Mutations in a nanobody designed against a putative anti-sigma-factor antagonist

Target, a putative anti-sigma-factor antagonist from Megalodesulfovibrio gigas: MVTHRLVMTENIVAATVSALRQAAEQAMDSGATRLQLDLARVQDLDSVGLSVLIGISMSLQRAGGALELYNVRDEVFDIIHSMRLDKHFQVHRFPTERDATSS

Starting nanobody, numbered sequentially along the chain: QVQLVESGGGLVQAGGSLRLSCTASGYISSDNIRAWYRQAPGKERELVAAITSRGRTLYADSVKGRFTISRDNTKNTVSLQMDSLKPEDTAVYYCNALSFPDDSPDLEAFWGQGTQVTVSS

Modelled complex:
Amino acid sequence: MVTHRLVMTENIVAATVSALRQAAEQAMDSGATRLQLDLARVQDLDSVGLSVLIGISMSLQRAGGALELYNVRDEVFDIIHSMRLDKHFQVHRFPTERDATSS
Amino acid sequence: QVQLVESGGGLVQAGGSLRLSCTASGYISSDNIRAWYRQAPGKERELVAAITSRGRTLYADSVKGRFTISRDNTKNTVSLQMDSLKPEDTAVYYCNALSFPDDSPDLEAFWGQGTQVTVSS
Repeated sequence: MVTHRLVMTENIVAATVSALRQAAEQAMDSGATRLQLDLARVQDLDSVGLSVLIGISMSLQRAGGALELYNVRDEVFDIIHSMRLDKHFQVHRFPTERDATSS
Repeated sequence: QVQLVESGGGLVQAGGSLRLSCTASGYISSDNIRAWYRQAPGKERELVAAITSRGRTLYADSVKGRFTISRDNTKNTVSLQMDSLKPEDTAVYYCNALSFPDDSPDLEAFWGQGTQVTVSS
């Protein structure tokens, strides 16, 4: 199991998603079967971005691995959840101030 | 084995309308997403519209206000009403279904053969 981590610096939308697609392809070409995306800076996800995430997830699934999403903000989570994809993307939500201060 | 059969493509003048239809045969889990994708020559396939089993919809920005996705669960059919068509809508349109099997976290994806939509000026 080879894990690769990517930090997203742009939203996952039609205008900006090609960089994610290319980086994911490079990671998988290098043998990654698990891809961890840090979405802390991602505030928006459109239909094109979602289709790219689905495609990456299916490719990793065929290799016996998974796509994992970290620090997913409420706006992005709402889209993923409304499309029933949160079960299939291993989604870890962005911590709130309450989460950060609780014991 | 699920089979998806598209219909309704063809040639239409700009400003016109078409209605695409896609009927699924075989088992798709009750929790599923039906969608239309399109692919123009030399371009990547892109998601046009999606609809969940509960009726939640998602559209590409380029088609919002012009296209409407709908589903008829009793006929296992999804439709795409395409109004105010533009030459840039010319593409092969593919029906897609994403199934969420009860016994697996993995998605199953099914694709139609595609139907050509050509919008002339």

All structures and binding effects described here were computed, and none was measured at the bench.

(1) S104G with L107Y, both in CDR3, ranked worse than the starting design, which remained the baseline. Ser104 had made no stable contact, whereas Leu107 had packed against target Met58, Leu85 and His88 and formed a backbone hydrogen bond to Gln61. The candidate could not be placed reliably. Tyrosine may have been too bulky, although glycine could also have loosened the loop.

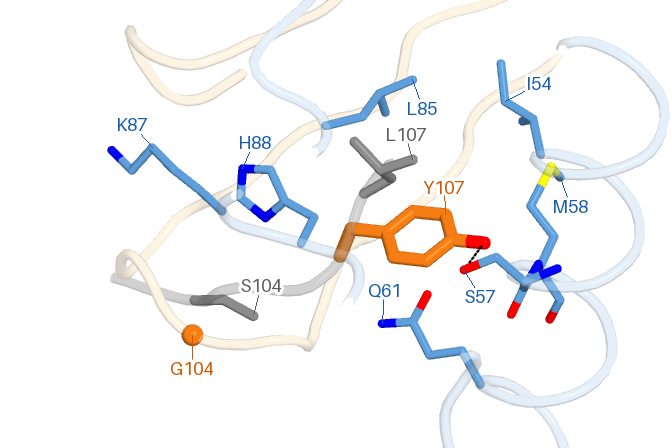
L107Y and S104G near target Met58, Gln61, Leu85 and His88, with old side chains gray, new ones orange and target residues blue. Here and below, any dashes link polar atoms that lie close in one sampled model; some don't hold up in repeat predictions, and the text doesn't count them.

(2) L58P in CDR2 was computed to be unfavorable. Leu58 had rested against target Met83, and with proline no dependable binding mode emerged. Proline's short reach and restricted backbone plausibly disturbed this hydrophobic pairing.

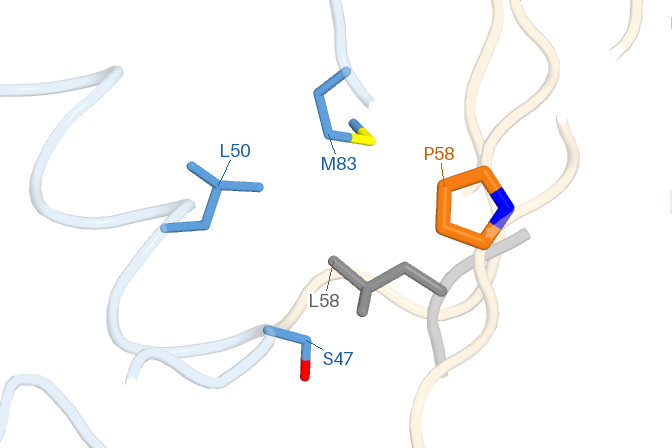
L58P with target Ser47, Leu50 and Met83.

(3) L107N came out behind in the prediction. The complex became uncertain, suggesting that a polar amide was a poor substitute for leucine against the nonpolar target residues Met58 and Leu85.

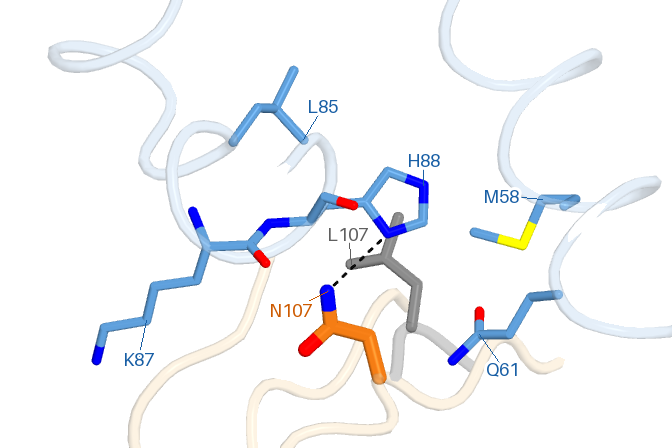
L107N with target Met58, Gln61, Leu85 and His88.

(4) D106S in CDR3 underperformed in silico. Asp106 had lain against target Gln61, while the serine variant had no well-defined placement. The shorter, uncharged side chain may have supported that contact or the loop's shape less well.

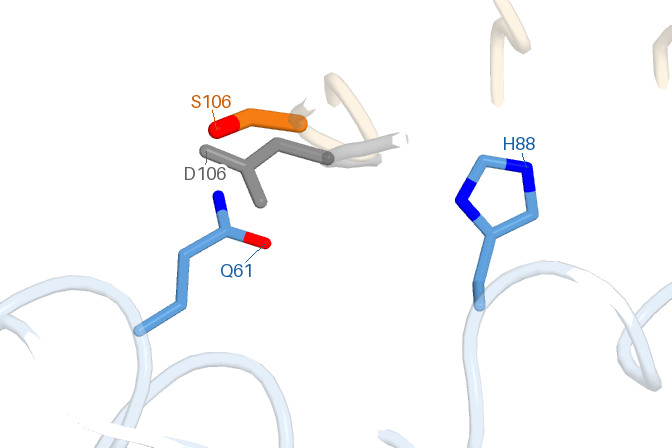
D106S with target Gln61 and His88.

(5) Y59G in CDR2 ranked worse. Tyr59 had only grazed target Ser47, so its contacts did not explain why the complex could no longer be modelled with confidence.

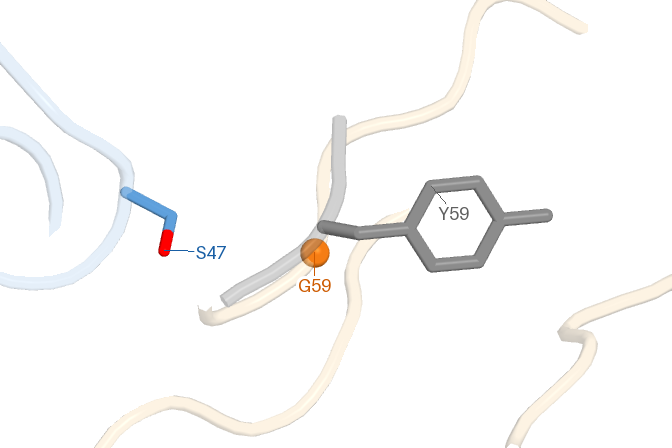
Y59G with target Ser47.

(6) F100L in CDR3 was computed to be strongly favorable and became the baseline. Phe100 had packed against target Arg84, Leu85 and His88, and leucine kept Arg84 and His88 while giving up Leu85. Since nothing was added at this position, the benefit probably came from fit, with a smaller, flexible hydrophobic group settling more easily than a rigid ring.

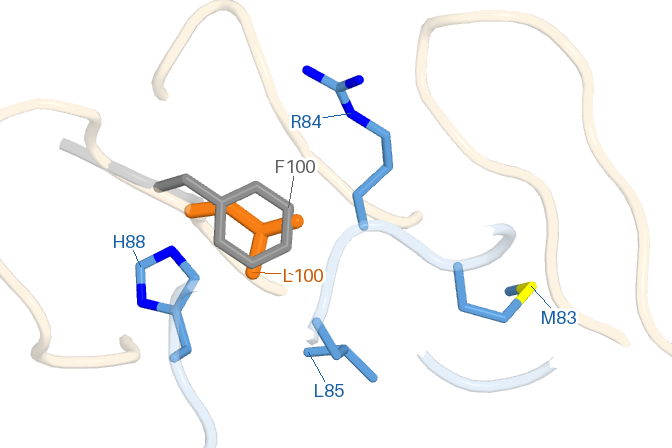
F100L with target Arg84, Leu85 and His88.

(7) L107T came out far behind the new baseline in the prediction. Threonine retained the backbone hydrogen bond to target Gln61, added another hydrogen bond to it and still met His88. However, it lost target Met58 and Leu85, and binder Ala109 also came away from Met58. The extra polar bond apparently could not repay the lost hydrophobic packing.

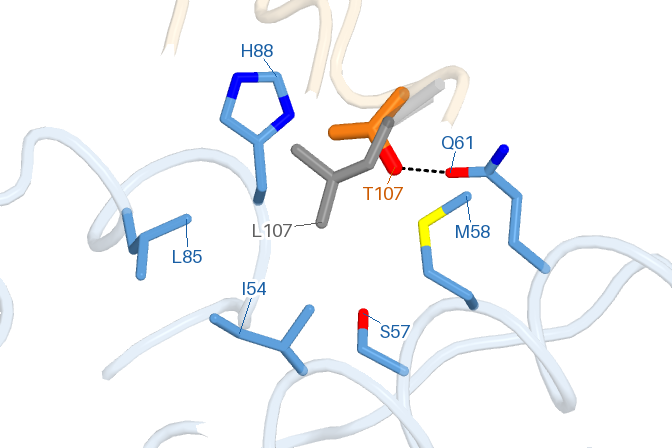
L107T with target Met58, Gln61, Leu85 and His88.

(8) D102Y with L107V, both in CDR3, ranked much worse. Asp102 had only brushed target Lys87, and the candidate yielded no trustworthy arrangement. Valine's shorter reach toward target Met58 and Leu85 was a plausible cause, but the tyrosine's effect could not be separated from it.

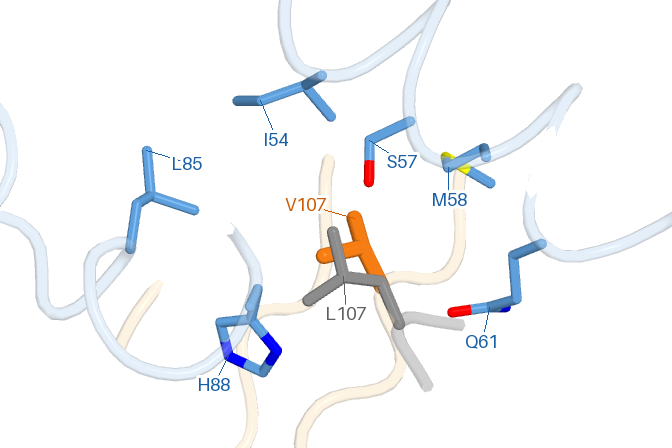
L107V with target Met58, Gln61, Leu85 and His88.

(9) L100K with E108F, both in CDR3, underperformed markedly in silico. Leu100 had packed on target Arg84 and His88, while Glu108 had lain at the fringe of target Met58. No reliable complex was obtained. A positive charge beside Arg84 may have been repelled, though either mutation could have been responsible.

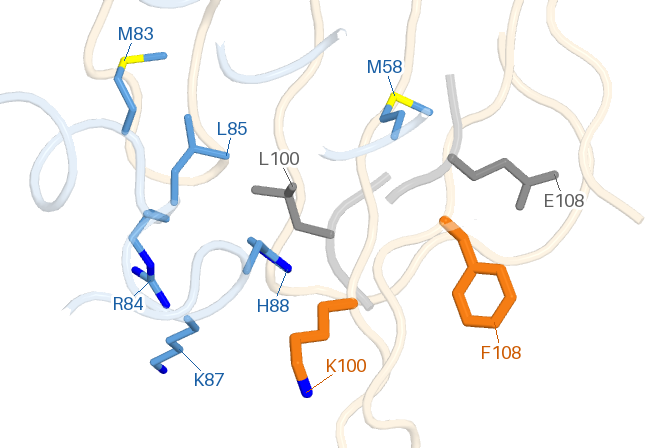
L100K and E108F with target Met58, Arg84, Leu85 and His88.

(10) P105L with A109Q, both in CDR3, came out ahead in the prediction, and both mutations joined F100L in the baseline. Leu105 preserved the proline's backbone hydrogen bond to target His88 and added packing against Lys87 and the loop residue Gln90. Gln109 lay on target Met58, as alanine had. Elsewhere, binder Asp102 gained a backbone hydrogen bond to target Lys87, and binder Leu47 lost contact with target Ser51. Wider coverage around Lys87 may explain the gain, but neither mutation was tested alone.

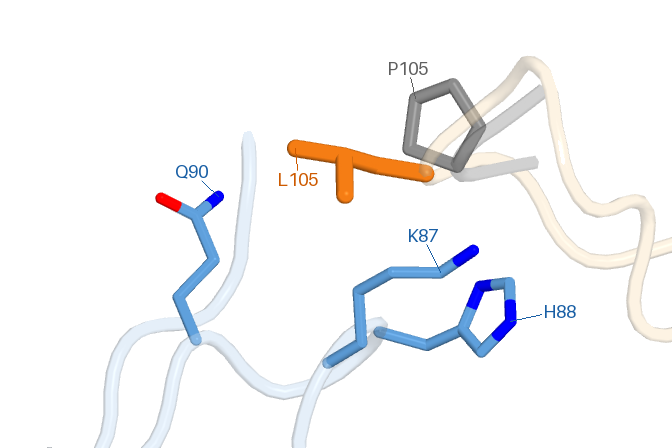
P105L with target Lys87, His88 and Gln90.

(11) D31N in CDR1 with D106N in CDR3 was computed to be unfavorable. Asp31 had formed a salt bridge with Arg84, in a target loop. In an altered binding orientation, Asn31 touched target Met83 and Arg84 and hydrogen bonded to the Met83 backbone, while Asn106 lost the contact with target Gln61. Removing either negative charge could have been costly.

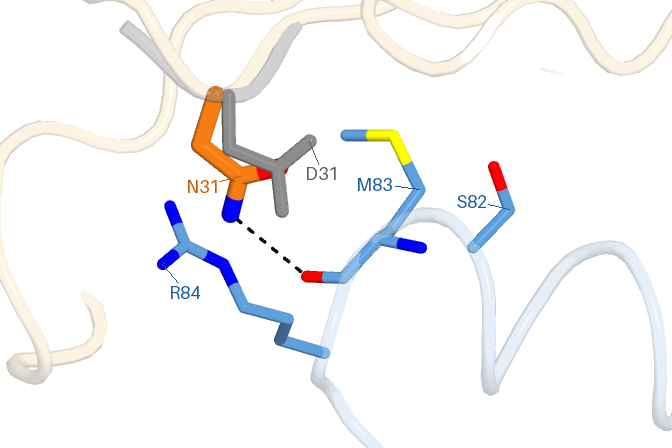
D31N with target Ser82, Met83 and Arg84, the old binder being overlaid on the new pose.

(12) L100S ranked far worse. Where leucine had packed against target Arg84 and His88, serine left the binder without a convincing placement. It was probably too small and polar for a site that had suited leucine better than the larger phenylalanine.

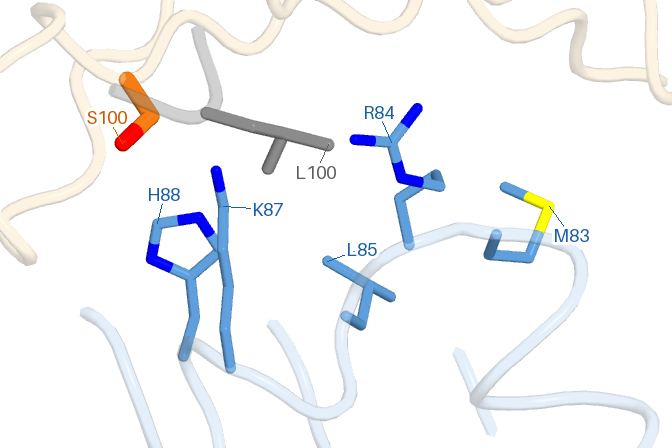
L100S with target Arg84, Leu85 and His88.

(13) D31I underperformed by a wide margin in silico. Isoleucine packed against target Met83 and Arg84 but could not form the salt bridge, and the binder again shifted. Together with the asparagine variant, this suggested that pairing with the arginine's charge helped to set the orientation.

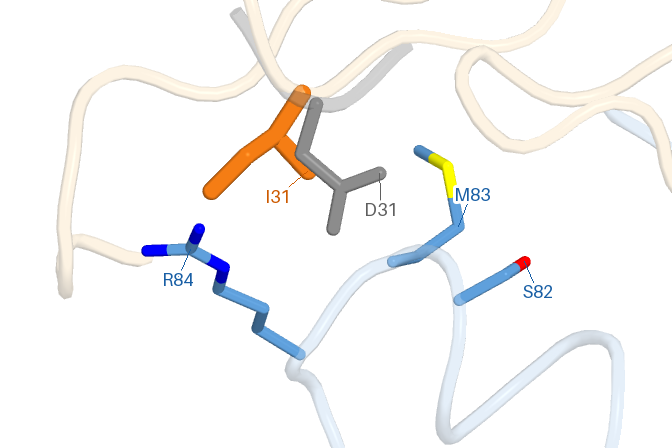
D31I with target Ser82, Met83 and Arg84, the old binder being superposed on the new pose.

(14) Y59G with S104K ranked about level with the baseline and was not kept. Gly59 grazed target Ser47, as tyrosine had. Ser104 had skimmed target Lys87 and His88, and lysine skimmed only His88. Binder Leu47 regained target Ser51. Both mutated positions appeared peripheral, and the contacts did not show why Y59G was tolerated here but not alone in the starting design.

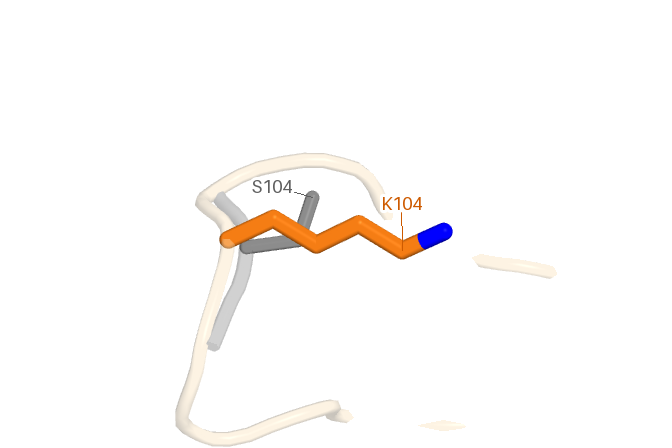
S104K, with no target residue near enough to be drawn.

(15) T52I in CDR2 was computed to be strongly unfavorable. Thr52 had packed against target Met83 and Arg84, and the isoleucine variant could not be positioned with any certainty. The larger side chain may have crowded the site, or the threonine hydroxyl may have supported the local structure.

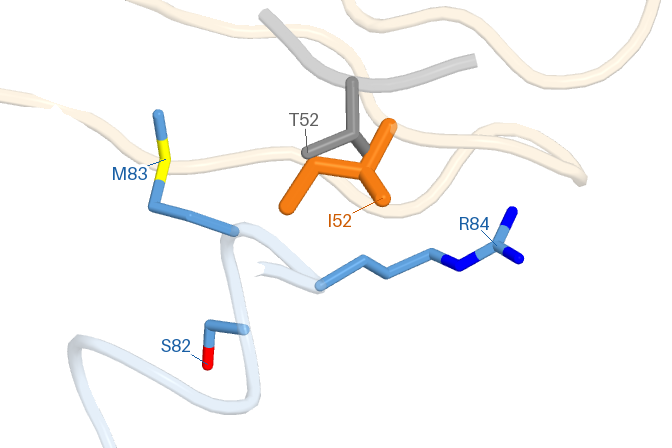
T52I with target Ser82, Met83 and Arg84.

(16) S104P with L107I came out far behind in the prediction. Pro104 remained marginal, near target Gln61 and His88. Ile107 kept His88 but lost target Met58, Leu85 and the backbone bond to Gln61. Binder Asp102 and Leu105 also lost their backbone bonds to target Lys87 and His88, and Leu105 no longer packed on Lys87. Branching close to the backbone, shared by isoleucine, valine and threonine, may fit poorly at position 107, although proline could also have reshaped the loop.

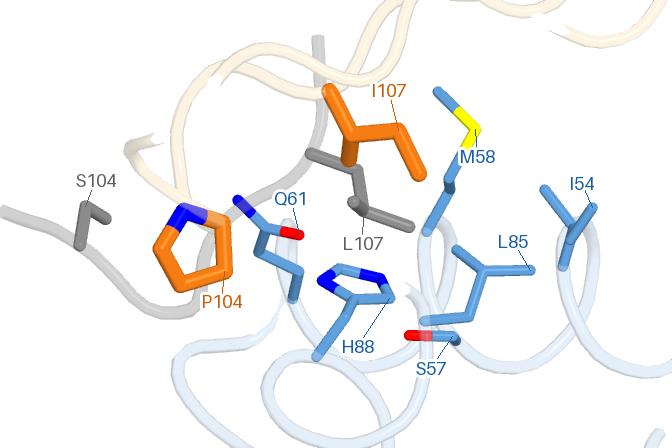
L107I and S104P with target Met58, Gln61, Leu85 and His88.

The best design overall was candidate 10, carrying F100L, P105L and A109Q. It ranked far better than the start, and its predicted interface was of moderate confidence.

Final sequence: QVQLVESGGGLVQAGGSLRLSCTASGYISSDNIRAWYRQAPGKERELVAAITSRGRTLYADSVKGRFTISRDNTKNTVSLQMDSLKPEDTAVYYCNALSLPDDSLDLEQFWGQGTQVTVSS

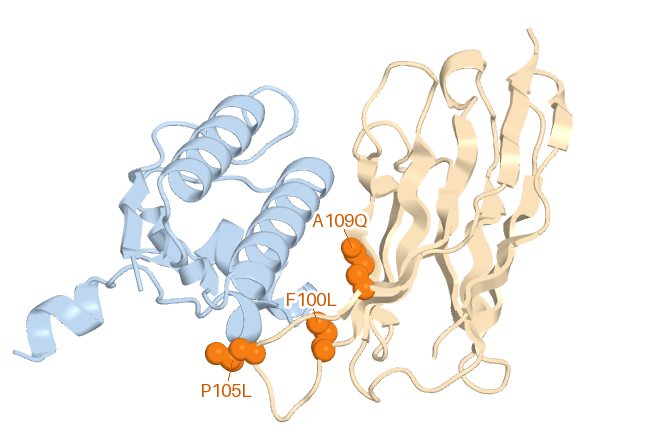
The final complex, with the target pale blue, the binder pale orange and side chains that differ from the start as orange spheres.

The predictions favored a binder that laid aliphatic CDR3 side chains on the target's helical surface. Leucine was preferred at position 107, against target Met58, Leu85 and His88, and at position 100, against Arg84 and His88. Leu105, favored in combination with Gln109, extended the contact to target Lys87 and Gln90, while CDR3 formed backbone hydrogen bonds to Gln61, Lys87 and His88. Outside that loop, the predictions favored acidic Asp31 opposite target Arg84, with small Thr52 and hydrophobic Leu58 on target Met83. Binder Ile33 on target Met83 and Leu85, and the salt bridge from binder Glu44 to target Arg21, also contributed contacts but were never varied.

The predictions disfavored polar or beta-branched residues at binder position 107, a small polar residue or a return to phenylalanine at 100, isoleucine at 52, proline at 58, and loss of the acid at 31 or 106. Tyrosine at 107 and lysine at 100 also fared poorly, but were seen only alongside other mutations.